Engineer: The target is methionine--tRNA ligase: MTTKKPLSWAEFERVEMRVGTVVSAEPFPEARNPSYRLLFDFGELGQRKTSAQITDKYSPEELVGRQVVAVVNFPPKQIANMMSECLVLGGIEGKIITLLRPDGVVKNGTRVG

The starting antibody Fv is: VH: EVQLQQSGAELVKPGASVKLSCTASGFSSTYYISHWVKQRPEQGLEWIGRIDLLNGETKYDPKFQGKATITADTSSNSAYLQLSSLTSEDTAVYYCSRGATATTLQYWGQGTLVTVSA VL: DIQMTQSPSSLSASLGGKVTITCKASQDIQKFLAWYQHKPGKGPRLLIHYTSKLHPGIPSRFSGSGSGRDYSFSISNLEPEDIATYYCLQGFDGATFGGGTKLEIK

A model of the two together, with the target as the first chain:
């Protein structure tokens, strides 16, 4: 067993997680691995793009309108021909990723802690 | 292909109860919300409530609290609507619907006519 | 609970024309609004969700817009198959249908 160094409360608080809604999902063939290009609505925080390797479990049509949990305070990062602006969170089981969601409908942009 | 098959028409007496069924096929586990909707002939659509098939939680429109009970049986891929203390106001077509989000009703069954008559 | 006021209750329009239907919510619904088409003898059909996103297979002559409490839906280049009743639905807190709009094409 290997564990990371202990986490301080201040370090945890630096990770800004918000609820957003998928507004579009489409294949991202420019990416090295099978991926979708996603656009999220975070309400007052605006819209953000990312890519995610979630093609094993999800089709684009079932993603639109779904709420997700994402980290929103990473610096933008170039992924192939797209600027990634957040990190969507999921349970990772090998190459299969299952998205995290709020238990009920909440306002877009709601903080996650 | 996805399909929602509803139980057949019901003719019931006032004061009785009825239980309608909706059996799903072809849906992935990501379509985890089952809804019920009422339509009387001269009125529009009314949302009754929903059940989350992953955790069993229900939510109802306040007008149907105490009238409707929504349940599900994951082993038979079925959702149910029970209506109690039937009156003539309950005469309607009842639709089931399935969605991958709590916010939209993406696929619909064919409807079940319930007629409440003395 | 959230109430939805849909107008008009009925419309009559010509083939090839354009119609617009509106829904007003009693409170901000955060763009969780969908539009449905309903024809007699069939289950309703999802057209648009999350205000403006076409459901797969729906023609682009259907469109939606809005935010906050105020939402609209339009059909352009009307075809005979568009004869139906149309409903908005809010999905932010439970769900609530608008009263519906019956479309006839003359």
């Amino acid at each position: 067993m290997t564990t990371k160094k202990p986490l301080s409360w201040a370090e945890f608080e630096r990770v800004e997680m918000r609820v957003g809604t998928v507004v579009s999902a489409e294949p991202f063939p420019e990416a090295r691995n099978p991926s979708y290009r996603l656009l999220f609505d975070f309400g007052e925080l605006g819209q953000r793009k990312t890519s995610a390797q979630i093609t094993d479990k999800y089709s684009p049509e079932e993603l639109v309108g779904r709420q997700v949990v994402a980290v929103v305070n990473f610096p933008p990062k170039q992924i192939a021909n797209m600027m990634s602006e957040c990190l969507v969170l999921g349970g990772i089981e090998g190459k299969i990723i299952t998205l995290l969601r709020p238990d009920g409908v909440v306002k877009n942009g709601t903080r996650v802690g | 292909e996805v399909q929602l098959q509803q139980s057949g028409a019901e003719l019931v007496k006032p004061g009785a109860s009825v239980k309608l069924s909706c059996t799903a096929s072809g849906f992935s586990s990501t379509y985890y919300i089952s809804h019920w909707v009422k339509q009387r002939p001269e009125q529009g659509l009314e949302w009754i409530g929903r059940i989350d098939l992953l955790n069993g939680e229900t939510k109802y429109d306040p007008k149907f609290q105490g009238k409707a009970t929504i349940t599900a049986d994951t082993s038979s891929n079925s959702a149910y609507l029970q209506l109690s203390s039937l009156t003539s106001e309950d005469t309607a077509v009842y639709y089931c619907s399935r969605g991958a989000t709590a916010t939209t009703l993406q696929y619909w069954g064919q409807g079940t006519l319930v007629t409440v008559s003395a | 609970d959230i109430q939805m006021t849909q107008s008009p209750s009925s419309l009559s329009a010509s083939l090839g024309g354009k119609v617009t239907i509106t829904c007003k919510a009693s409170q901000d619904i955060q763009k969780f609004l969908a539009w449905y088409q309903h024809k007699p003898g069939k289950g309703p059909r999802l057209l648009i969700h999350y205000t403006s996103k076409l459901h797969p297979g729906i023609p682009s002559r259907f469109s939606g817009s809005g935010s906050g409490r105020d939402y609209s839906f339009s059909i352009s280049n009307l075809e005979p198959e568009d004869i139906a009743t149309y409903y908005c639905l809010q999905g932010f807190d439970g769900a609530t249908f608008g009263g519906g709009t019956k479309l006839e094409i003359k």

How does it sit?

Analyst: The structures and binding outcomes here are predicted by a model, not measured. Numbering is sequential along each chain; antibody residues carry VH or VL, and unlabelled residues are the target's.

VH Ser28, VH Thr30 and VH Tyr31 in CDR-H1 gather around helical Glu62, while VH Asp52 in CDR-H2 pairs with Arg101. CDR-H3 lies against Gly65 and Arg66. VL Phe32 in CDR-L1 and VL Tyr50 in CDR-L2 cover the strands around Thr21.

Engineer: What does VH N55R/VL Y50W do?

Analyst: VH Asn55 hydrogen-bonds to Asp103. VL Tyr50 rests on Thr21, Val23 and Asp41, hydrogen-bonding to Asp41 and Asn108. The mutant ranks far lower, with no reliable pose. Losing the tyrosine hydroxyl may matter, but either mutation could be responsible.

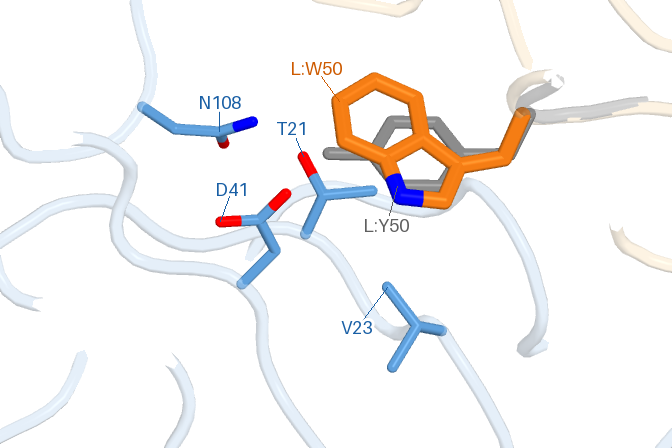
VL Y50W overlaid on the earlier pose near Asp41 and Asn108, with the old side chain gray, the new orange and target residues blue. Only one of the repeated predictions is pictured each time, with dashes for its possible hydrogen bonds; some don't hold up in repeat predictions, and the text doesn't count them.

Engineer: And VH S28K/D52E?

Analyst: VH Ser28 hydrogen-bonds to Glu62, and VH Asp52 salt-bridges Arg101. The pair is predicted to be neutral and is not kept. The lysine bridges to Glu62 and bonds to Lys57's backbone, while the glutamate retains Arg101. Lost contacts from VH Asn55 to Asp103 and VH Thr103 to Val105 may offset the gains.

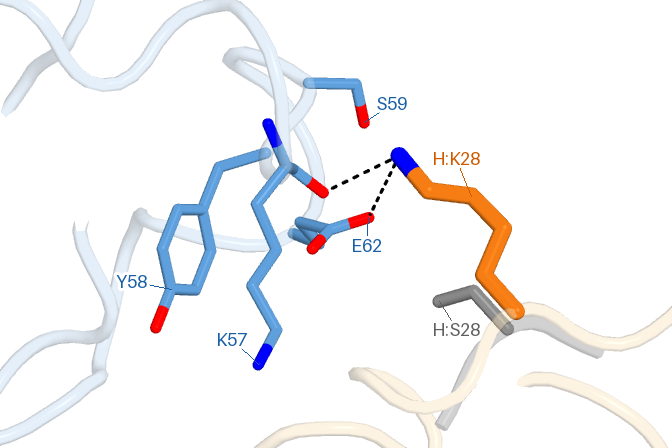
VH S28K beside Lys57 and Glu62.

Engineer: What about VL Q30M/P56D?

Analyst: VL Gln30 lies against Lys107, and VL Pro56 against Glu61. The predicted effect is negative, and the pose is uncertain. Aspartate may be repelled by Glu61.

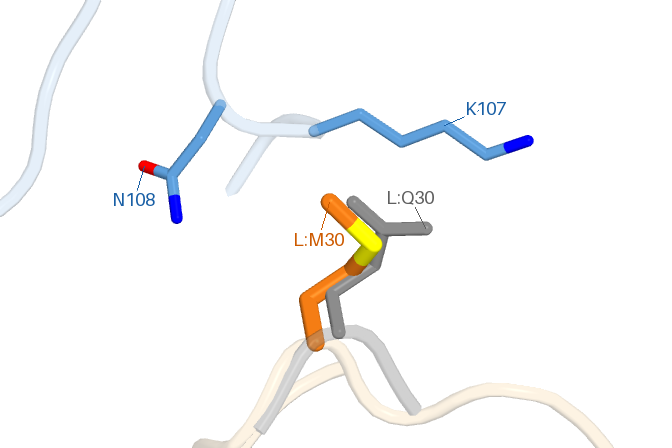
VL Q30M near Lys107 and Asn108.

Engineer: How does VH A100S/A102Y fare?

Analyst: In CDR-H3, VH Ala100 contacts Glu62 and hydrogen-bonds through its backbone to Arg66; VH Ala102 only grazes Val105. The mutant ranks higher and becomes the parent sequence. Serine adds a hydrogen bond to Glu62's backbone. Tyrosine bonds to Arg101 and spreads over Asp103, Gly104 and Val105, plausibly filling unused space along that loop. Either or both could supply the benefit.

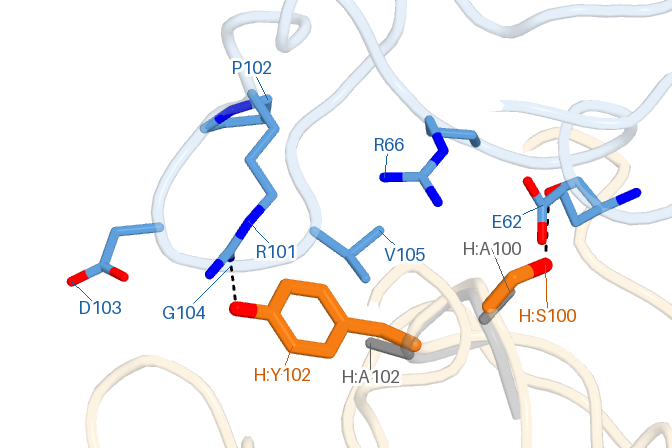
VH A100S/A102Y with Glu62, Arg66, Arg101 and Val105.

Engineer: And VH T30A/VL P56L?

Analyst: VH Thr30 touches Lys57, Tyr58 and Glu62, hydrogen-bonding to the last; VL Pro56 meets Glu61. This ranks worse. Alanine keeps only the packing against Glu62, and leucine scarcely reaches Glu61, so both sites probably fit more loosely.

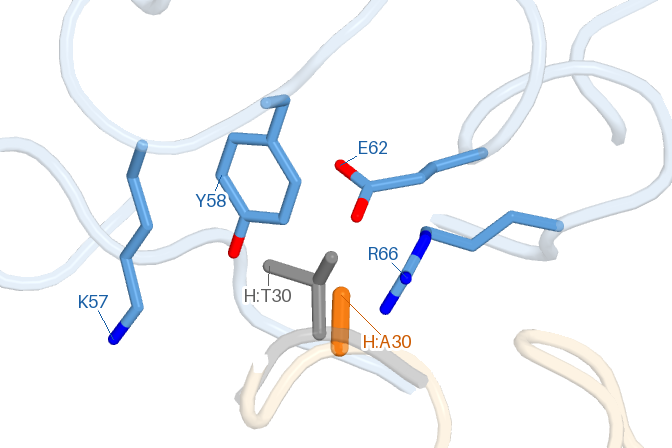
VH T30A among Lys57, Tyr58 and Glu62.

Engineer: What happens with VH Y31R/Y102T?

Analyst: VH Tyr31 leans on Glu62, and VH Tyr102 covers the Arg101 loop. The pair is expected to reduce affinity. Arginine salt-bridges Glu61 and Glu62, but threonine merely brushes Val105, and other contacts disappear, including VH Ser100's bond to Arg66. The new charge pairs apparently cannot repay those losses.

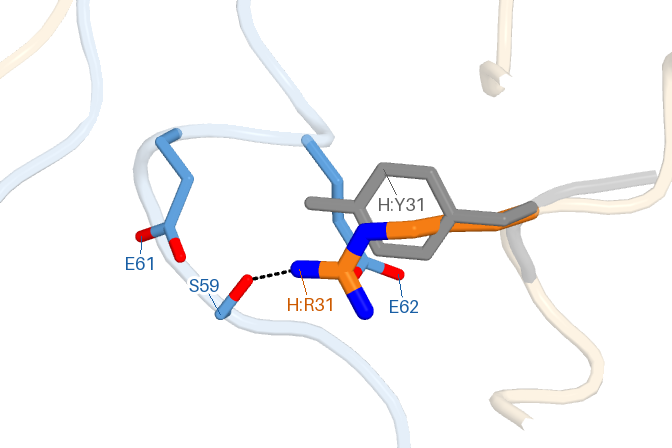
VH Y31R near Glu61 and Glu62.

Engineer: What of VL Q30F/F32W?

Analyst: VL Gln30 contacts Lys107, while VL Phe32 sits on Thr21, Gln67 and Val105. The mutant is predicted to be strongly deleterious and has no dependable pose. The larger side chains may crowd this surface.

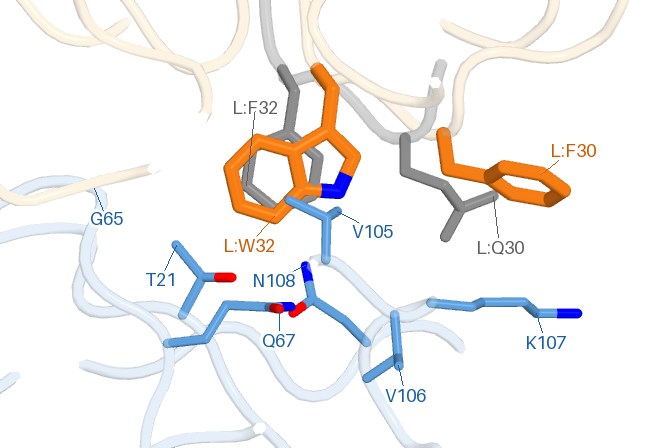
VL Q30F/F32W with Thr21, Gln67, Val105 and Lys107.

Engineer: And VH S28Y/VL G91N?

Analyst: VH Ser28 bonds to Glu62, and VL Gly91 in CDR-L3 just reaches Val105. This ranks far worse and cannot be placed confidently. Added bulk at either small residue is a possible cause.

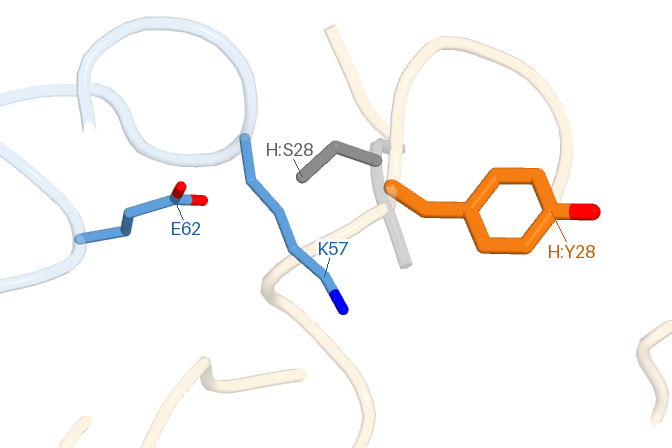
VH S28Y overlaid on the earlier pose near Lys57 and Glu62.

Engineer: How about VH Y31H/S100D?

Analyst: Both original residues touch Glu62, and VH Ser100 also bonds to its backbone and to Arg66. The predicted effect is strongly negative. The new contacts are unresolved, but a carboxylate beside Glu62 would likely be repelled.

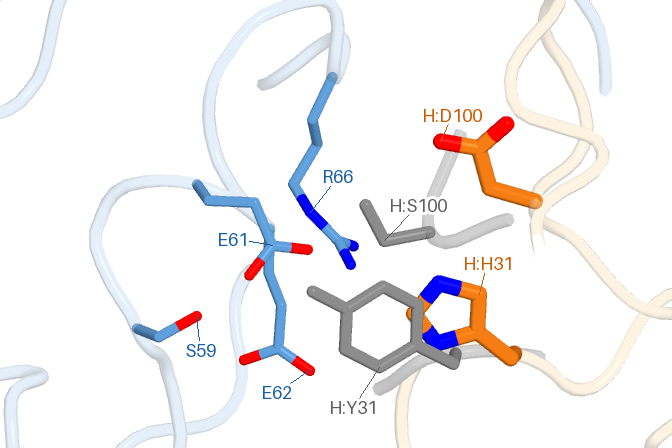
VH Y31H/S100D near Glu61, Glu62 and Arg66.

Engineer: And VH S100K/T103I?

Analyst: VH Ser100 holds Glu62 and Arg66, while VH Thr103 skims Gly65 and Val105. The mutant ranks far lower, without a trustworthy pose. Lysine complements Glu62's charge, so perhaps VH position 100 needs something small and neutral, though the isoleucine could also contribute.

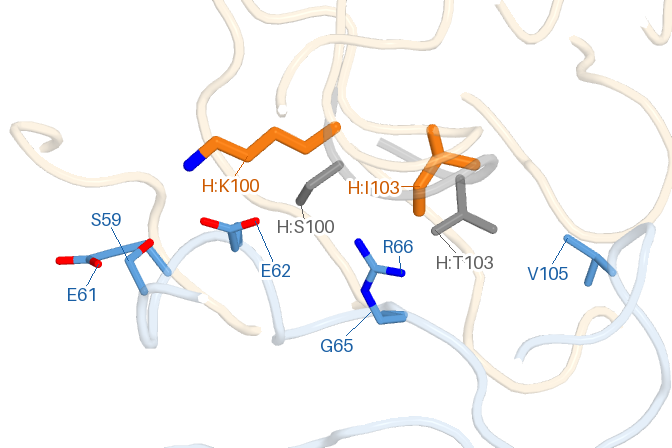
VH S100K/T103I with Glu62, Gly65, Arg66 and Val105.

Engineer: What does VH S28K/T103S give?

Analyst: VH Ser28 has its bond to Glu62, and VH Thr103 its marginal contacts with Gly65 and Val105. The pair is predicted to be beneficial and joins the parent sequence. Lysine again reaches Glu62 and Lys57's backbone, while serine grazes Val105. VL Phe92 gains contact with Val106, and VH Thr30 loses its packing against Glu62. The salt bridge plausibly helps, but the same lysine was neutral alongside VH D52E, so the accompanying mutation seems to matter.

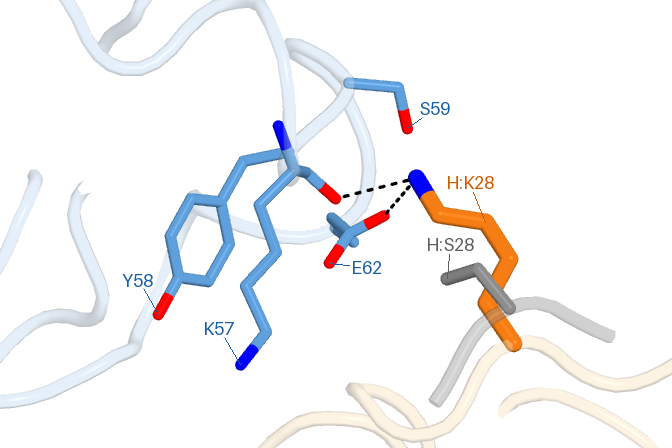
VH S28K with Lys57, Tyr58, Ser59 and Glu62.

Engineer: What about VL H49N?

Analyst: VL His49, a framework residue, rests against Val64. The mutation is expected to enhance affinity and is carried forward. Asparagine keeps that contact and hydrogen-bonds to Val64's backbone, the likely source of the gain. Elsewhere, VH Glu57 no longer sits near the like-charged Asp103, which may also help, although VH Asn55 loses Asp103 and VL Lys53 loses Val23.

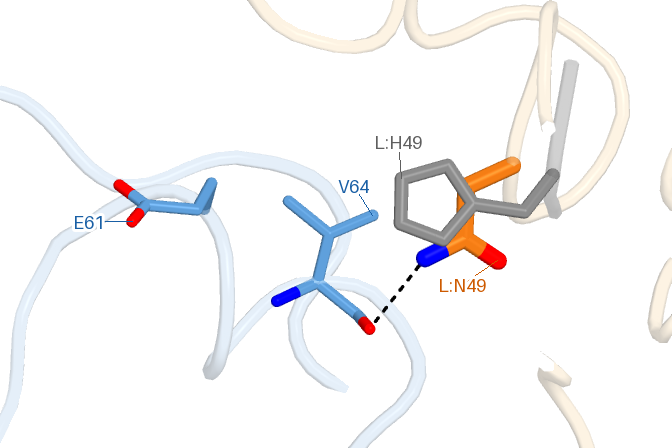
VL H49N beside Glu61 and Val64.

Engineer: And VH T30I?

Analyst: VH Thr30 lies against Lys57 and Tyr58 and hydrogen-bonds to Glu62. The mutant ranks far worse. Isoleucine touches Tyr58 and Glu62 but, like alanine earlier, lacks a hydroxyl, suggesting that this bond matters. VH Tyr31 and VH Asn55 gain hydrogen bonds without rescuing it, and VH Asp52 comes close to Asp103, possibly adding repulsion.

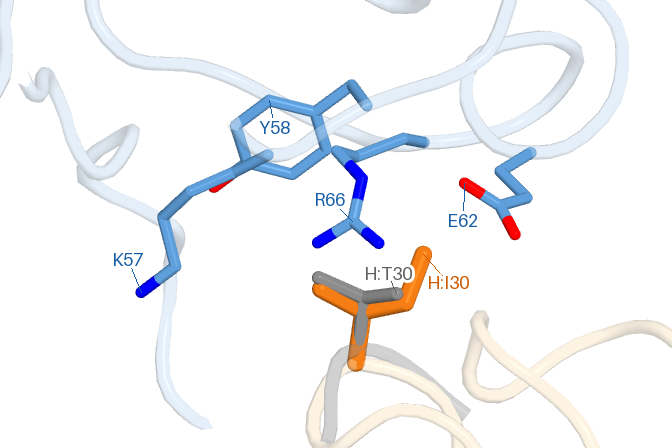
VH T30I among Lys57, Tyr58 and Glu62.

Engineer: How does VH D52K/VL N49D do?

Analyst: VH Asp52 pairs with Arg101, and VL Asn49 bonds to Val64's backbone. This is predicted to be strongly deleterious, leaving no reliable pose. Lysine would probably face a like charge, and aspartate lacks asparagine's hydrogen-bond donor.

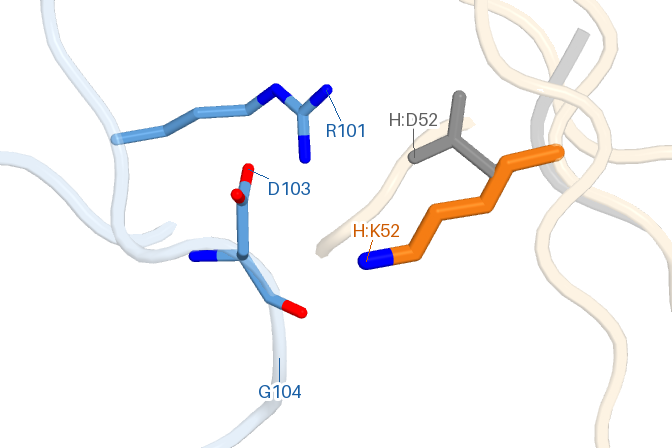
VH D52K overlaid on the earlier pose near Arg101 and Asp103.

Engineer: And VH K28E/D52I?

Analyst: VH Lys28 and VH Asp52 form salt bridges with Glu62 and Arg101, respectively. The mutant ranks far lower and sits differently. Glutamate finds no stable partner, and isoleucine only brushes Ser24, Glu26 and Leu39. The two charge pairs may help orient the antibody.

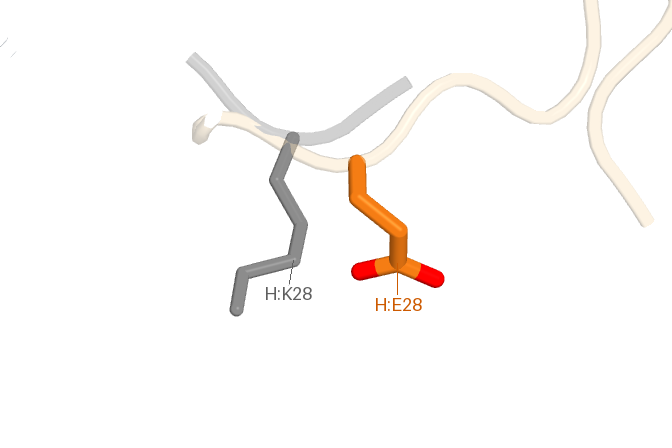
VH K28E, with the earlier binder overlaid on the mutant's pose.

Engineer: What about VH K28Y/Y32N?

Analyst: VH Lys28 engages Lys57 and Glu62; VH Tyr32 lies against Arg101 and hydrogen-bonds to it. The predicted effect is negative. Neither replacement holds a steady contact, and VH Tyr102 also loses its bond to Arg101. These losses probably outweigh the contacts that VH Thr30 and VH Asn55 regain.

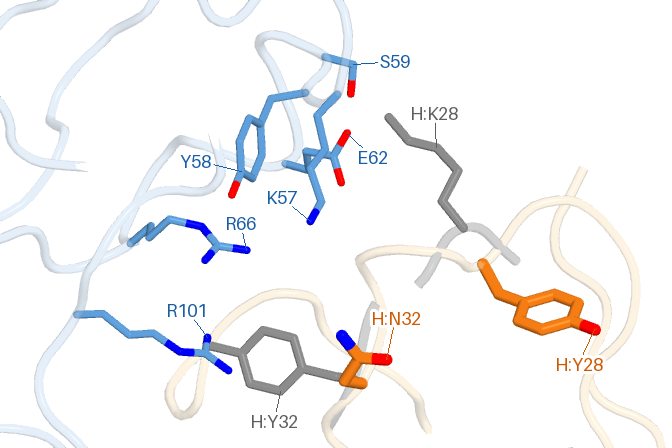
VH K28Y/Y32N with Lys57, Glu62 and Arg101.

Engineer: And VL Y50P?

Analyst: VL Tyr50 covers Thr21 and Val23 and bonds to Asp41 and Asn108. The mutant ranks far worse than the parent sequence, and its placement is uncertain. Proline offers neither an aromatic ring nor a hydroxyl, and may distort CDR-L2.

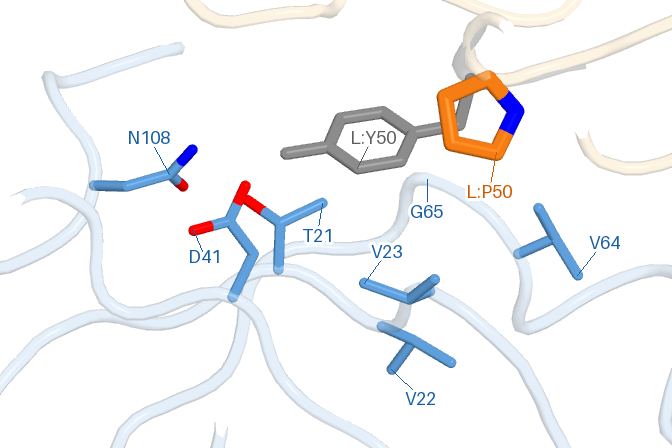
VL Y50P overlaid on the earlier pose near Thr21, Val23, Asp41 and Asn108.

Engineer: Which design is best overall?

Analyst: The one carrying VH S28K/A100S/A102Y/T103S and VL H49N. It ranks far higher than the start, with a confidently predicted interface: VH: EVQLQQSGAELVKPGASVKLSCTASGFKSTYYISHWVKQRPEQGLEWIGRIDLLNGETKYDPKFQGKATITADTSSNSAYLQLSSLTSEDTAVYYCSRGSTYSTLQYWGQGTLVTVSA VL: DIQMTQSPSSLSASLGGKVTITCKASQDIQKFLAWYQHKPGKGPRLLINYTSKLHPGIPSRFSGSGSGRDYSFSISNLEPEDIATYYCLQGFDGATFGGGTKLEIK

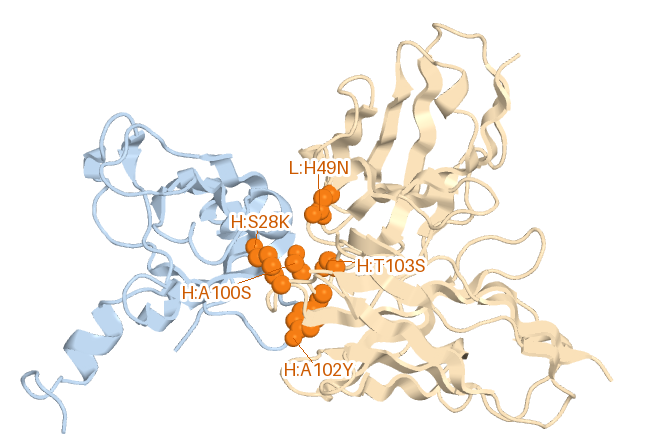
The final complex, with the target pale blue, the binder pale orange and side chains that differ from the start as orange spheres.

Engineer: What does this target want from a binder?

Analyst: Around Glu62, the predictions favor a positive VH Lys28 and small hydroxyl-bearing residues, VH Thr30 and VH Ser100. Around Arg101, they favor acidic VH Asp52 with VH Tyr32 and VH Tyr102. The strands suit aromatic VL Phe32 and VL Tyr50, and Val64's backbone suits the amide of VL Asn49. Single mutations support VH Thr30, VL Asn49 and VL Tyr50; the rest is inferred from pairs.

The predictions argue against removing the hydroxyls of VH Thr30 or VL Tyr50, placing acids near Glu61 and Glu62, giving up the Arg101 salt bridge, or enlarging VH Ser100 and the CDR-L1 contact residues.